# A minibinder against a GINS subunit domain-containing protein from Methanosarcinaceae

Target sequence: MLNTDRTELKNKLREERNPSINKISSDFYKRVQDYIIELENEIKNINNPRSVESKMLEDELESAIIDVENIFIYRIKKITTYARSHAFSKNPSKNDLDKLLPEERKVYDSILSAIHTSHKELIEPIINPEIRDKSSNQTENTDTESSEPEHPIEEVEDSQETTATPSNSDTEKSRKSEIDKNESKTSSNSKNDINEEYVVVRALKDIPTFKAVDNRNYKLNSEDVVVLPAPNANGLVKRNAAQLIKIN

Starting binder: SDMEEQLEWMEYGLEVYEEHLDKMDDKLEEMRGKNSEEYKEEERKVDDFFDFALDRLVEFLKLLEEYNS

Predicted starting complex, target first:
Amino acid sequence: MLNTDRTELKNKLREERNPSINKISSDFYKRVQDYIIELENEIKNINNPRSVESKMLEDELESAIIDVENIFIYRIKKITTYARSHAFSKNPSKNDLDKLLPEERKVYDSILSAIHTSHKELIEPIINPEIRDKSSNQTENTDTESSEPEHPIEEVEDSQETTATPSNSDTEKSRKSEIDKNESKTSSNSKNDINEEYVVVRALKDIPTFKAVDNRNYKLNSEDVVVLPAPNANGLVKRNAAQLIKIN
Amino acid sequence: SDMEEQLEWMEYGLEVYEEHLDKMDDKLEEMRGKNSEEYKEEERKVDDFFDFALDRLVEFLKLLEEYNS
């Protein structure tokens, strides 16, 4: 029982790290709750809380809580991203929304509604003269709000910088001209979230701009020789769009 | 058409992203339970790449809707 529930939880987390929206059983969170309660009861019934058995159960409990929270968070990321995109789409696809729990659908609907309300309040008066004309007619005394002798008691607002940077700023901001750019040719750096390594390919056809796993854009013309992240290069080779030309 | 070709290339990119995420998940699981900074940094990389892949999926779906409309 418990071993199966832990395995299910791990498998679901891995499934949810796929960007696609996946269905989830309506009782999933309830089953996780029951599993957590069972673990808590087993820990409570152990006579020696410093035993290896107690520590193993406590580690399992902590992992289960972390995993279910992560499952929820990954699903929320998908939901909020879909809602943001759909808020400005003319014909948003509804195909994936059936895979959400009712509680998750409420999140989606709430976000969509909030964005539309904000757009109506902030943007429509800017772009729709009819709305501006209505608002103007309702507050016709706006013309004379100037009034009163508003003395210059306006609080100074940005009166800060008389001493902004005394003479310490000696840095000539030449960061670009350092080695940063020219000599570090191949920083196989984790900054781009690179996968394994880069390989050289020859393009077999014109390939329009695509974004690779390193978050960089590439555009290839037929016969170009370029260096690509291995996952992207292998994908192009599978599709007969490129050919590896460096052999180990 | 240009839009059909763009959709085809975006779909192939999504397959690449999914495979890459699977590799990152494998690495993260091998590090699970280990102390540290290294696990947290790898988890951060997985989270960042997931966000990247999700954005790419949503862009594809939006273009697909335009193509089918």
């Amino acid at each position: 029982m418990l071993n199966t529930d832990r395995t299910e939880l791990k498998n679901k987390l891995r499934e949810e790290r796929n960007p696609s929206i996946n269905k989830i059983s309506s009782d999933f969170y309830k089953r996780v709750q029951d599993y957590i309660i069972e673990l808590e009861n087993e820990i409570k019934n152990i006579n020696n809380p410093r035993s290896v058995e107690s520590k193993m159960l406590e580690d399992e409990l902590e992992s289960a809580i972390i995993d279910v929270e992560n499952i929820f968070i990954y699903r929320i990321k998908k939901i909020t991203t879909y809602a943001r995109s759909h808020a400005f789409s003319k014909n948003p696809s509804k195909n994936d929304l059936d895979k959400l729990l009712p509680e998750e659908r409420k999140v989606y609907d709430s976000i969509l509604s909030a964005i539309h309300t904000s757009h109506k309040e902030l943007i429509e008066p800017i772009i729709n003269p009819e709305i501006r004309d209505k608002s103007s007619n309702q507050t016709e005394n706006t013309d004379t709000e100037s009034s009163e002798p508003e003395h210059p008691i306006e609080e100074v607002e940005d009166s800060q910088e008389t001493t902004a940077t005394p003479s310490n700023s000696d840095t000539e901001k030449s960061r670009k001209s350092e080695i940063d750019k020219n000599e570090s040719k191949t920083s196989s750096n984790s900054k781009n979230d690179i996968n394994e390594e880069y390989v050289v390919v020859r393009a077999l056809k014109d390939i329009p701009t695509f974004k690779a796993v390193d978050n960089r854009n590439y555009k290839l013309n037929s016969e170009d020789v370029v260096v690509l992240p291995a996952p992207n290069a292998n994908g192009l080779v599978k599709r007969n769009a490129a050919q590896l030309i460096k052999i180990n | 058409s240009d839009m059909e070709e763009q959709l085809e290339w975006m779909e192939y990119g999504l397959e690449v992203y999914e495979e890459h995420l699977d590799k990152m998940d494998d690495k993260l699981e091998e590090m699970r339970g280990k102390n540290s900074e290294e696990y947290k940094e790898e988890e951060r990389k997985v989270d960042d790449f997931f966000d990247f892949a999700l954005d790419r999926l949503v862009e594809f779906l939006k273009l697909l809707e335009e193509y089918n409309s």

All structures and effects on binding described here were computed, and none has been tested experimentally.

## Trial 1: Tyr12 to Trp, Glu15 to Gln, Leu28 to Tyr

On the binder's first helix, Tyr12 lay against target Arg239, Glu15 formed a salt bridge with it, and Leu28 grazed target Arg17. Under these mutations, predicted affinity fell steeply. The variant could not be placed reliably on the target, leaving no contacts to explain the loss, and the starting design remained the incumbent.

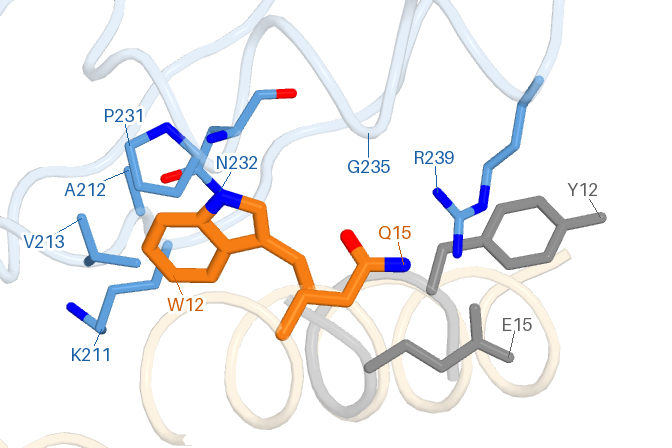
Tyr12 to Trp and Glu15 to Gln, overlaid on the earlier pose near target Arg239, with old side chains gray, new ones orange and target residues blue. Each close-up shows one of several predicted models, with close polar atoms joined by dashes; a bond that most other predictions lack is treated as absent in the text.

## Trial 2: Leu57 to Lys

Leu57, on the second helix, rested against target Pro19. Lysine seemed to enhance affinity in the model, and this variant became the incumbent. Lys57 kept the proline contact and added a hydrogen bond to target Ser20. Its hydrocarbon stem probably stood in for leucine while its amine reached a polar partner.

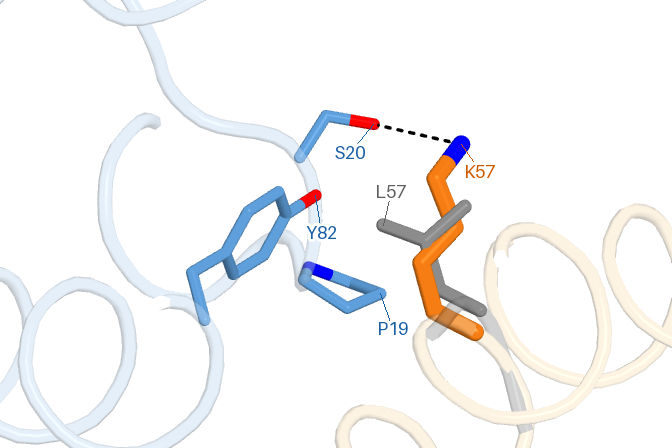
Leu57 to Lys beside target Pro19, Ser20 and Tyr82.

## Trial 3: Asp25 to Tyr, Phe49 to Lys, Asp55 to Leu

Asp25 touched target Arg14 and paired with Arg17, Phe49 covered target Val213, and Asp55 brushed target Thr81. As for this variant, it ended up binding worse in the prediction and was dropped. Tyr25 hydrogen-bonded to target Tyr74, Lys49 paired with target Glu196, and Leu55 made only glancing contact. The new bonds may not have repaid the loss of hydrophobic cover on Val213 and of acidic groups facing a basic surface.

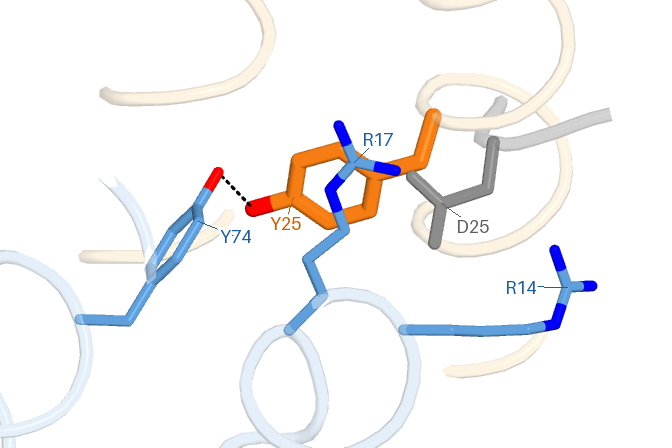
Asp25 to Tyr among target Arg14, Arg17 and Tyr74.

## Trial 4: Trp9 to Ile, Lys57 to Tyr, Leu61 to Asn

Trp9 spanned target Ile207, Pro208 and Leu236, Lys57 engaged target Pro19 and Ser20, and Leu61 leaned on target Tyr82. The model flagged a possible affinity loss, so the incumbent stayed. Ile9 reached only Ile207, Asn61 scarcely met Tyr82, and Tyr57 touched Tyr82 but lost the Ser20 hydrogen bond. Thinner hydrophobic packing and the missing bond were both plausible causes.

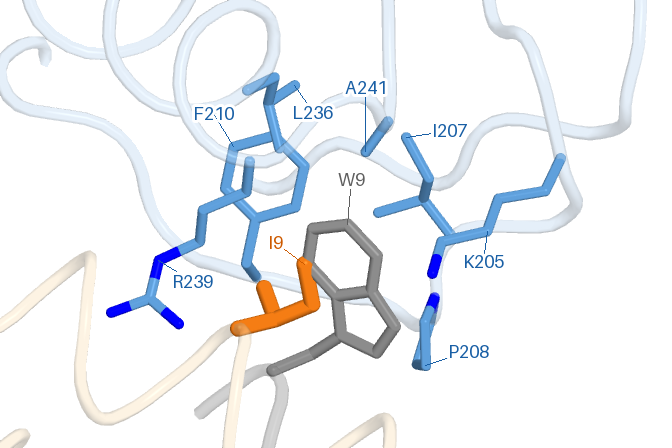
Trp9 to Ile near target Ile207, Pro208 and Leu236.

## Trial 5: Asp2 to Glu

Asp2, at the start of the first helix, had no lasting partner on the target. One would expect the variant, from its model, to bind about as tightly as the incumbent, and it was not kept. Glu2 also stayed clear of the target, so the same charge on a longer side chain presumably mattered little.

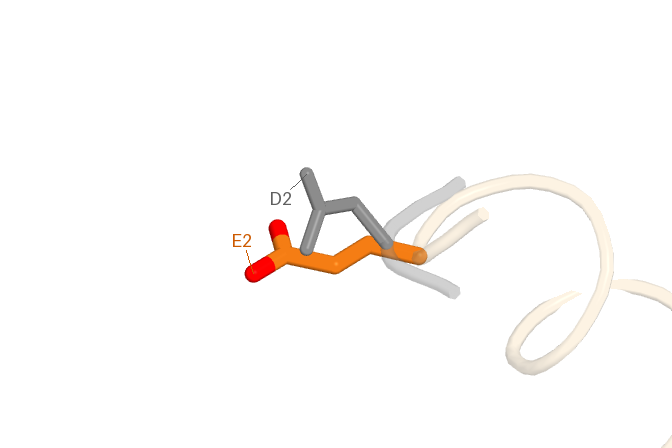
Asp2 to Glu, with no target residue close enough to draw.

## Trial 6: Leu21 to Ala, Arg44 to Glu, Val46 to Leu

Leu21 skimmed target Arg17 and Pro19, Val46 skimmed Arg17, and Arg44 was off the interface. With these mutations, computed affinity moved downward, and they were discarded. Leu46 settled against Arg17, while Ala21 and Glu44 had no persistent partners. Several contacts shifted elsewhere, but none clearly explained the decline.

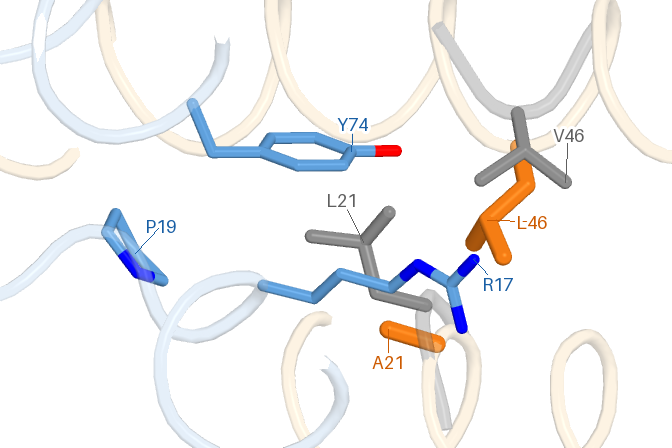
Val46 to Leu and Leu21 to Ala near target Arg17, Pro19 and Tyr74.

## Trial 7: Glu8 to Met, Leu21 to Gln, Asp48 to Ser

All three were peripheral: Glu8 brushed target Arg239, Leu21 target Arg17 and Pro19, and Asp48 target Lys191. The mutations seemed to leave predicted affinity intact, and the incumbent stood. Met8 and Ser48 lost touch with the target, and Gln21 still grazed Arg17. Such marginal contacts apparently contributed little.

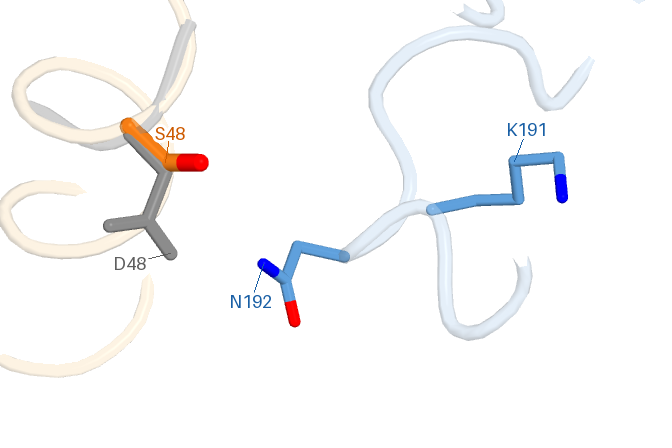
Asp48 to Ser near target Lys191 and Asn192.

## Trial 8: Tyr12 to Asp

Tyr12 lay against target Arg239. With aspartate there, the binder ended up binding about as well as before in the model, and tyrosine was retained. Asp12 kept the contact and added a salt bridge to the arginine. An exposed ion pair competes with water, so it may only have made up for the lost ring.

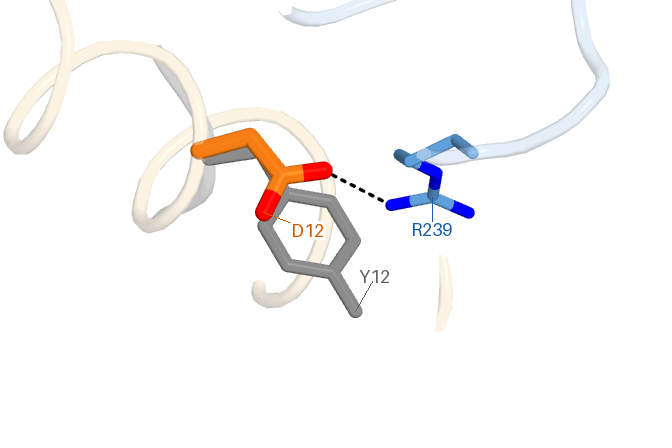
Tyr12 to Asp beside target Arg239.

## Trial 9: Phe52 to Met, Asp55 to Glu, Glu65 to Asp

Along the second helix, Phe52 contacted target Lys211, Val213 and Asn215, and Asp55 brushed target Thr81. Glu65 hydrogen-bonded to target Ser89 and touched Asn91 and Pro92. The model flagged a possible affinity gain, and all three mutations entered the incumbent.

Glu55 formed a salt bridge with target Arg84, Asp65 hydrogen-bonded to the backbone of target Ser93, and Met52 kept only Asn215. Lengthening one acid and shortening another may have matched each to its partner, though their contributions could not be separated.

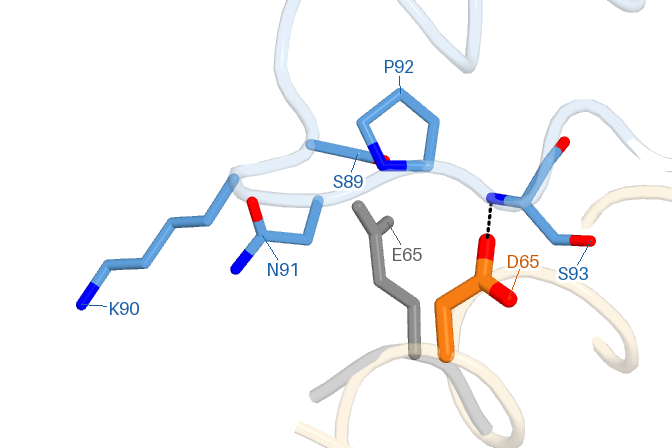
Glu65 to Asp against the target loop from Ser89 to Ser93.

## Trial 10: Arg56 to Met, Val58 to Ala, Asp65 to Asn

Arg56 lay along target Lys211 and hydrogen-bonded to Asn215, Val58 sat against target Thr81 and Tyr82, and Asp65 held the target's Ser93 backbone. This variant would be expected to bind more weakly than the incumbent, and it was set aside. Met56 lost the hydrogen bond, Ala58 no longer reached Tyr82, and Asn65 bonded to the backbone of target Asn91 instead. Looser packing along the second helix was a likely contributor.

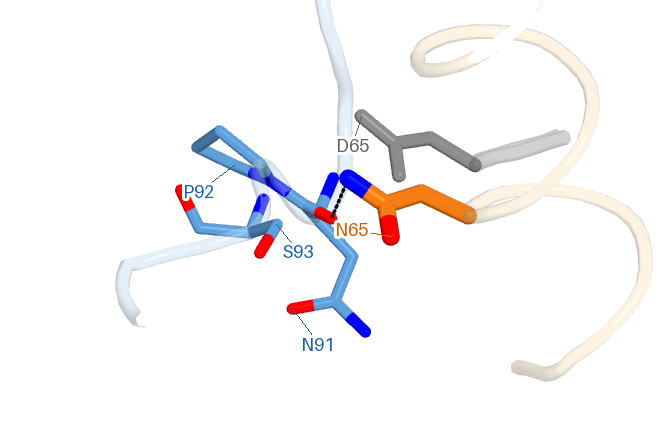
Asp65 to Asn beside target Asn91, Pro92 and Ser93.

## Trial 11: Gln6 to Glu, Gly13 to Glu, Asp25 to Ser

Gln6 and Gly13 had no regular contact with the target, whereas Asp25 formed salt bridges with target Arg14 and Arg17. Under these mutations, predicted affinity moved upward, and the variant became the incumbent.

Glu13 lay against target Phe210 and hydrogen-bonded to the Lys211 backbone, Ser25 hydrogen-bonded to Arg17, and Glu6 remained uninvolved. Replacing glycine may have both filled a gap and steadied the helix, although no trial isolated that mutation. The salt bridges at position 25 appeared dispensable.

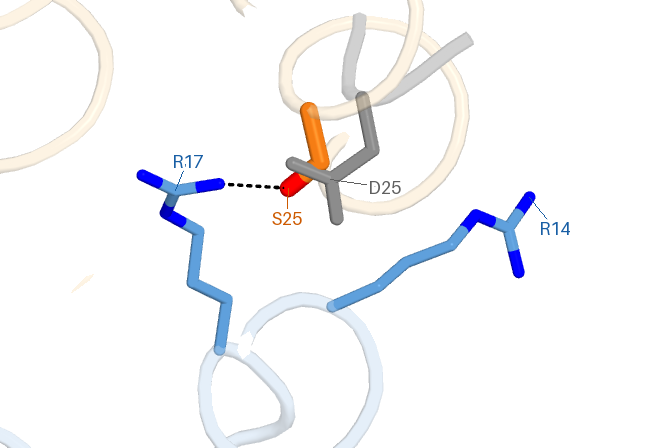
Asp25 to Ser beside target Arg14 and Arg17.

## Trial 12: Tyr12 to Ser

Tyr12 now nestled among target Phe210, Asn232, Gly235, Leu236 and Arg239, hydrogen-bonding to Asn232. Serine seemed to leave modelled affinity intact and was not adopted. Ser12 contacted only Arg239, through packing and a hydrogen bond. As with aspartate earlier, a small polar residue sufficed, suggesting that the ring contributed less than its contacts implied.

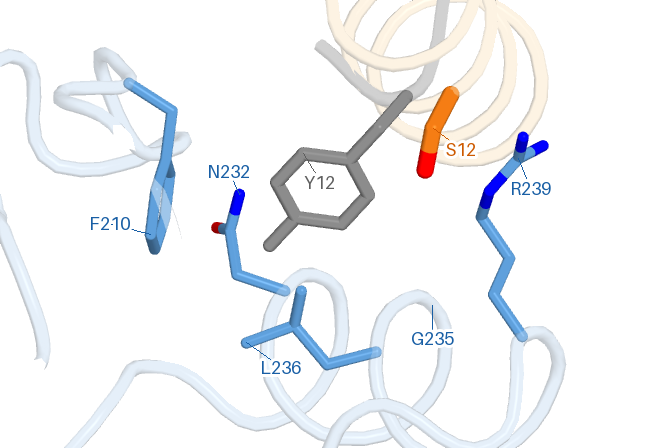
Tyr12 to Ser among target Phe210, Asn232, Leu236 and Arg239.

## Trial 13: Asp47 to Gln, Phe50 to Pro, Glu55 to Ala

Asp47 hydrogen-bonded to target Tyr74, and Glu55 paired with target Arg84. Phe50 sat between the target's Arg17 to Pro19 stretch and its Tyr74, Lys77 and Lys78. As for this variant, it ended up binding far worse in the prediction and was rejected.

Pro50 touched only Tyr74, Gln47 lost the hydrogen bond, and Ala55 lost the salt bridge. Proline was the leading suspect, since it both vacated the site and could distort the helix, but the polar losses may have added to the damage.

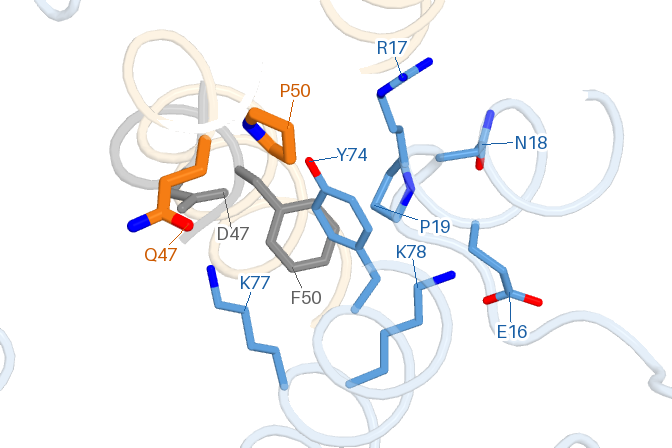
Phe50 to Pro and Asp47 to Gln near target Pro19, Tyr74, Lys77 and Lys78.

## Trial 14: Glu15 to Lys, Asp22 to Asn, Met31 to Leu

Glu15 paired with target Arg239 and Asp22 with target Arg14, while Met31 was away from the interface. The model flagged these mutations as possibly neutral for affinity, and the incumbent stayed. Lys15 and Leu31 had no settled partners, and Asn22 touched Arg14 without a salt bridge. Both ion pairs thus looked expendable, which made the lost Glu15 charge an unlikely sole explanation for the first trial.

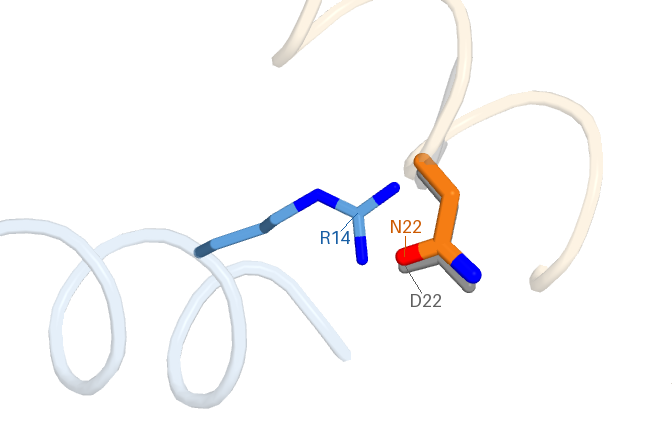
Asp22 to Asn beside target Arg14.

## Trial 15: Ser25 to Glu, Asp26 to Tyr, Phe50 to Tyr

Ser25 hydrogen-bonded to target Arg17, Asp26 paired with target Arg14, and Phe50 filled its site between target Pro19 and Tyr74. One would expect weaker binding from this variant than from the incumbent, and it was not carried forward. Glu25 formed a salt bridge with Arg17, but Tyr26 lost hold of Arg14, and Tyr50 no longer contacted target Lys78. Losing the Asp26 charge or fitting a hydroxyl into the phenylalanine site could each have been costly.

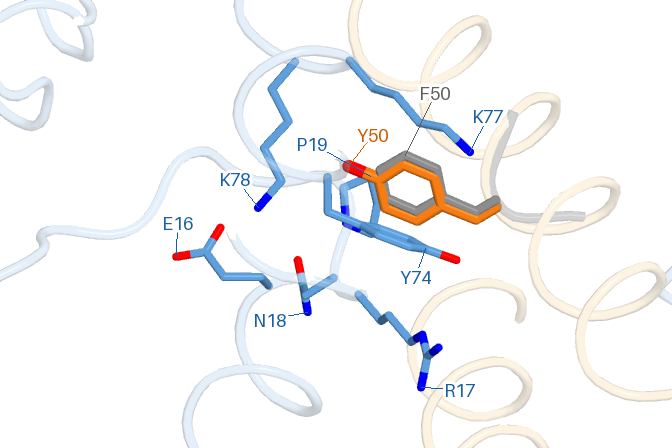
Phe50 to Tyr among target Arg17, Pro19, Tyr74, Lys77 and Lys78.

## Trial 16: Glu13 to Asp, Glu18 to Asp, Glu43 to Leu

Glu13 engaged target Phe210 and the Lys211 backbone, Glu18 lay against target Asn18 and Pro19, and Glu43 grazed target Asn70. Under these mutations, computed affinity dropped, so the incumbent remained. Both aspartates only skimmed their partners, Asp13 lost the backbone hydrogen bond, and Leu43 made only faint contacts. With charge preserved at positions 13 and 18, shorter reach or aspartate's poorer helix propensity offered plausible explanations.

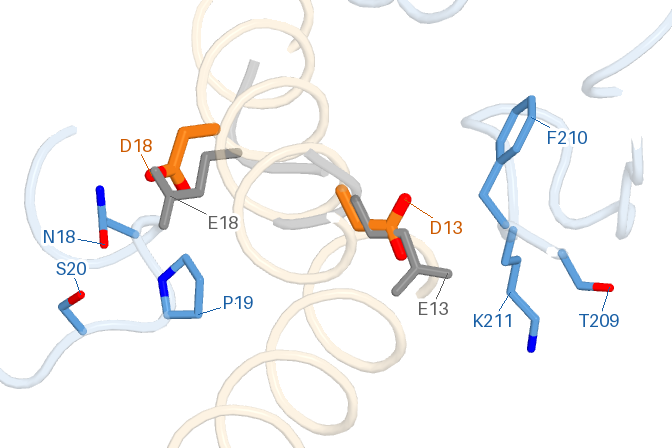
Glu18 to Asp and Glu13 to Asp near target Asn18, Pro19, Phe210 and Lys211.

## Trial 17: His20 to Arg, Glu43 to His, Lys57 to Tyr

His20 rested on target Val213, Glu43 grazed target Asn70, and Lys57 hydrogen-bonded to target Ser20. The mutations seemed to diminish predicted affinity and were not kept. Arg20 traded Val213 for a salt bridge with target Glu196, and His43 hydrogen-bonded to Asn70. Tyr57 again lacked the Ser20 bond, consistent with lysine suiting that position, though the lost Val213 contact may also have counted.

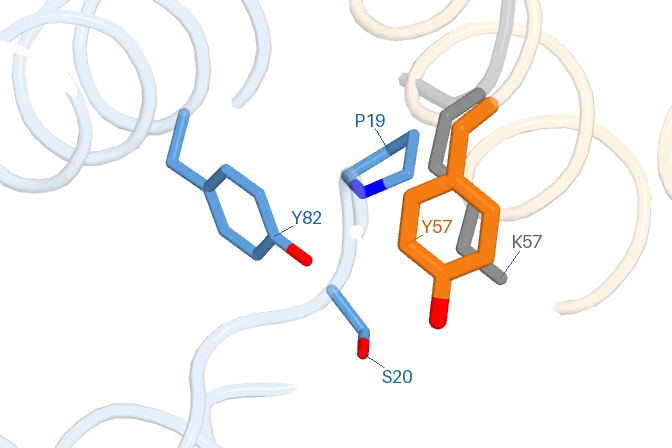
Lys57 to Tyr beside target Pro19, Ser20 and Tyr82.

## The final design

The best design came from trial 11 and was predicted, with a confidently modelled interface, to bind far better than the start. It carried Gln6 to Glu, Gly13 to Glu, Asp25 to Ser, Phe52 to Met, Asp55 to Glu, Leu57 to Lys and Glu65 to Asp.

Final binder: SDMEEELEWMEYELEVYEEHLDKMSDKLEEMRGKNSEEYKEEERKVDDFFDMALERKVEFLKLLDEYNS

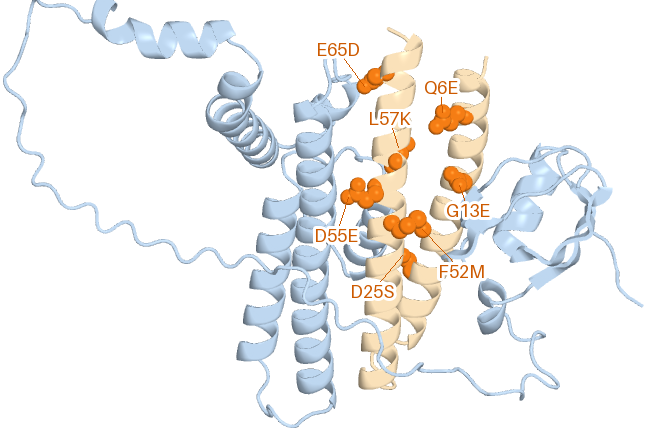
The final complex, with the target pale blue, the binder pale orange and side chains that differ from the start as orange spheres.

## What this target wants from a binder

The predictions favored hydrophobic packing along the binder's second helix: Phe50 and Leu54 between target Pro19 and the Lys77 region, Val58 and Leu61 against target Tyr82, and Phe49 over target Val213. On the first helix, they favored a large aromatic at position 9, against target Ile207, Pro208 and Leu236.

Among polar residues, Lys57 reaching target Ser20 was the only gain traced to a single mutation. Less directly, the models favored Glu13 at the target's Lys211 backbone, Glu55 at target Arg84, Asp65 at target Ser93, Asp26 at target Arg14 and a small residue at position 25. Position 12 tolerated small polar residues, and the charges at 15 and 22 seemed optional.

The predictions argued against proline at position 50, tyrosine at 57, shrinking the hydrophobic anchors, and trading Val213 packing for a salt bridge to target Glu196, though each of these was tried only alongside other mutations.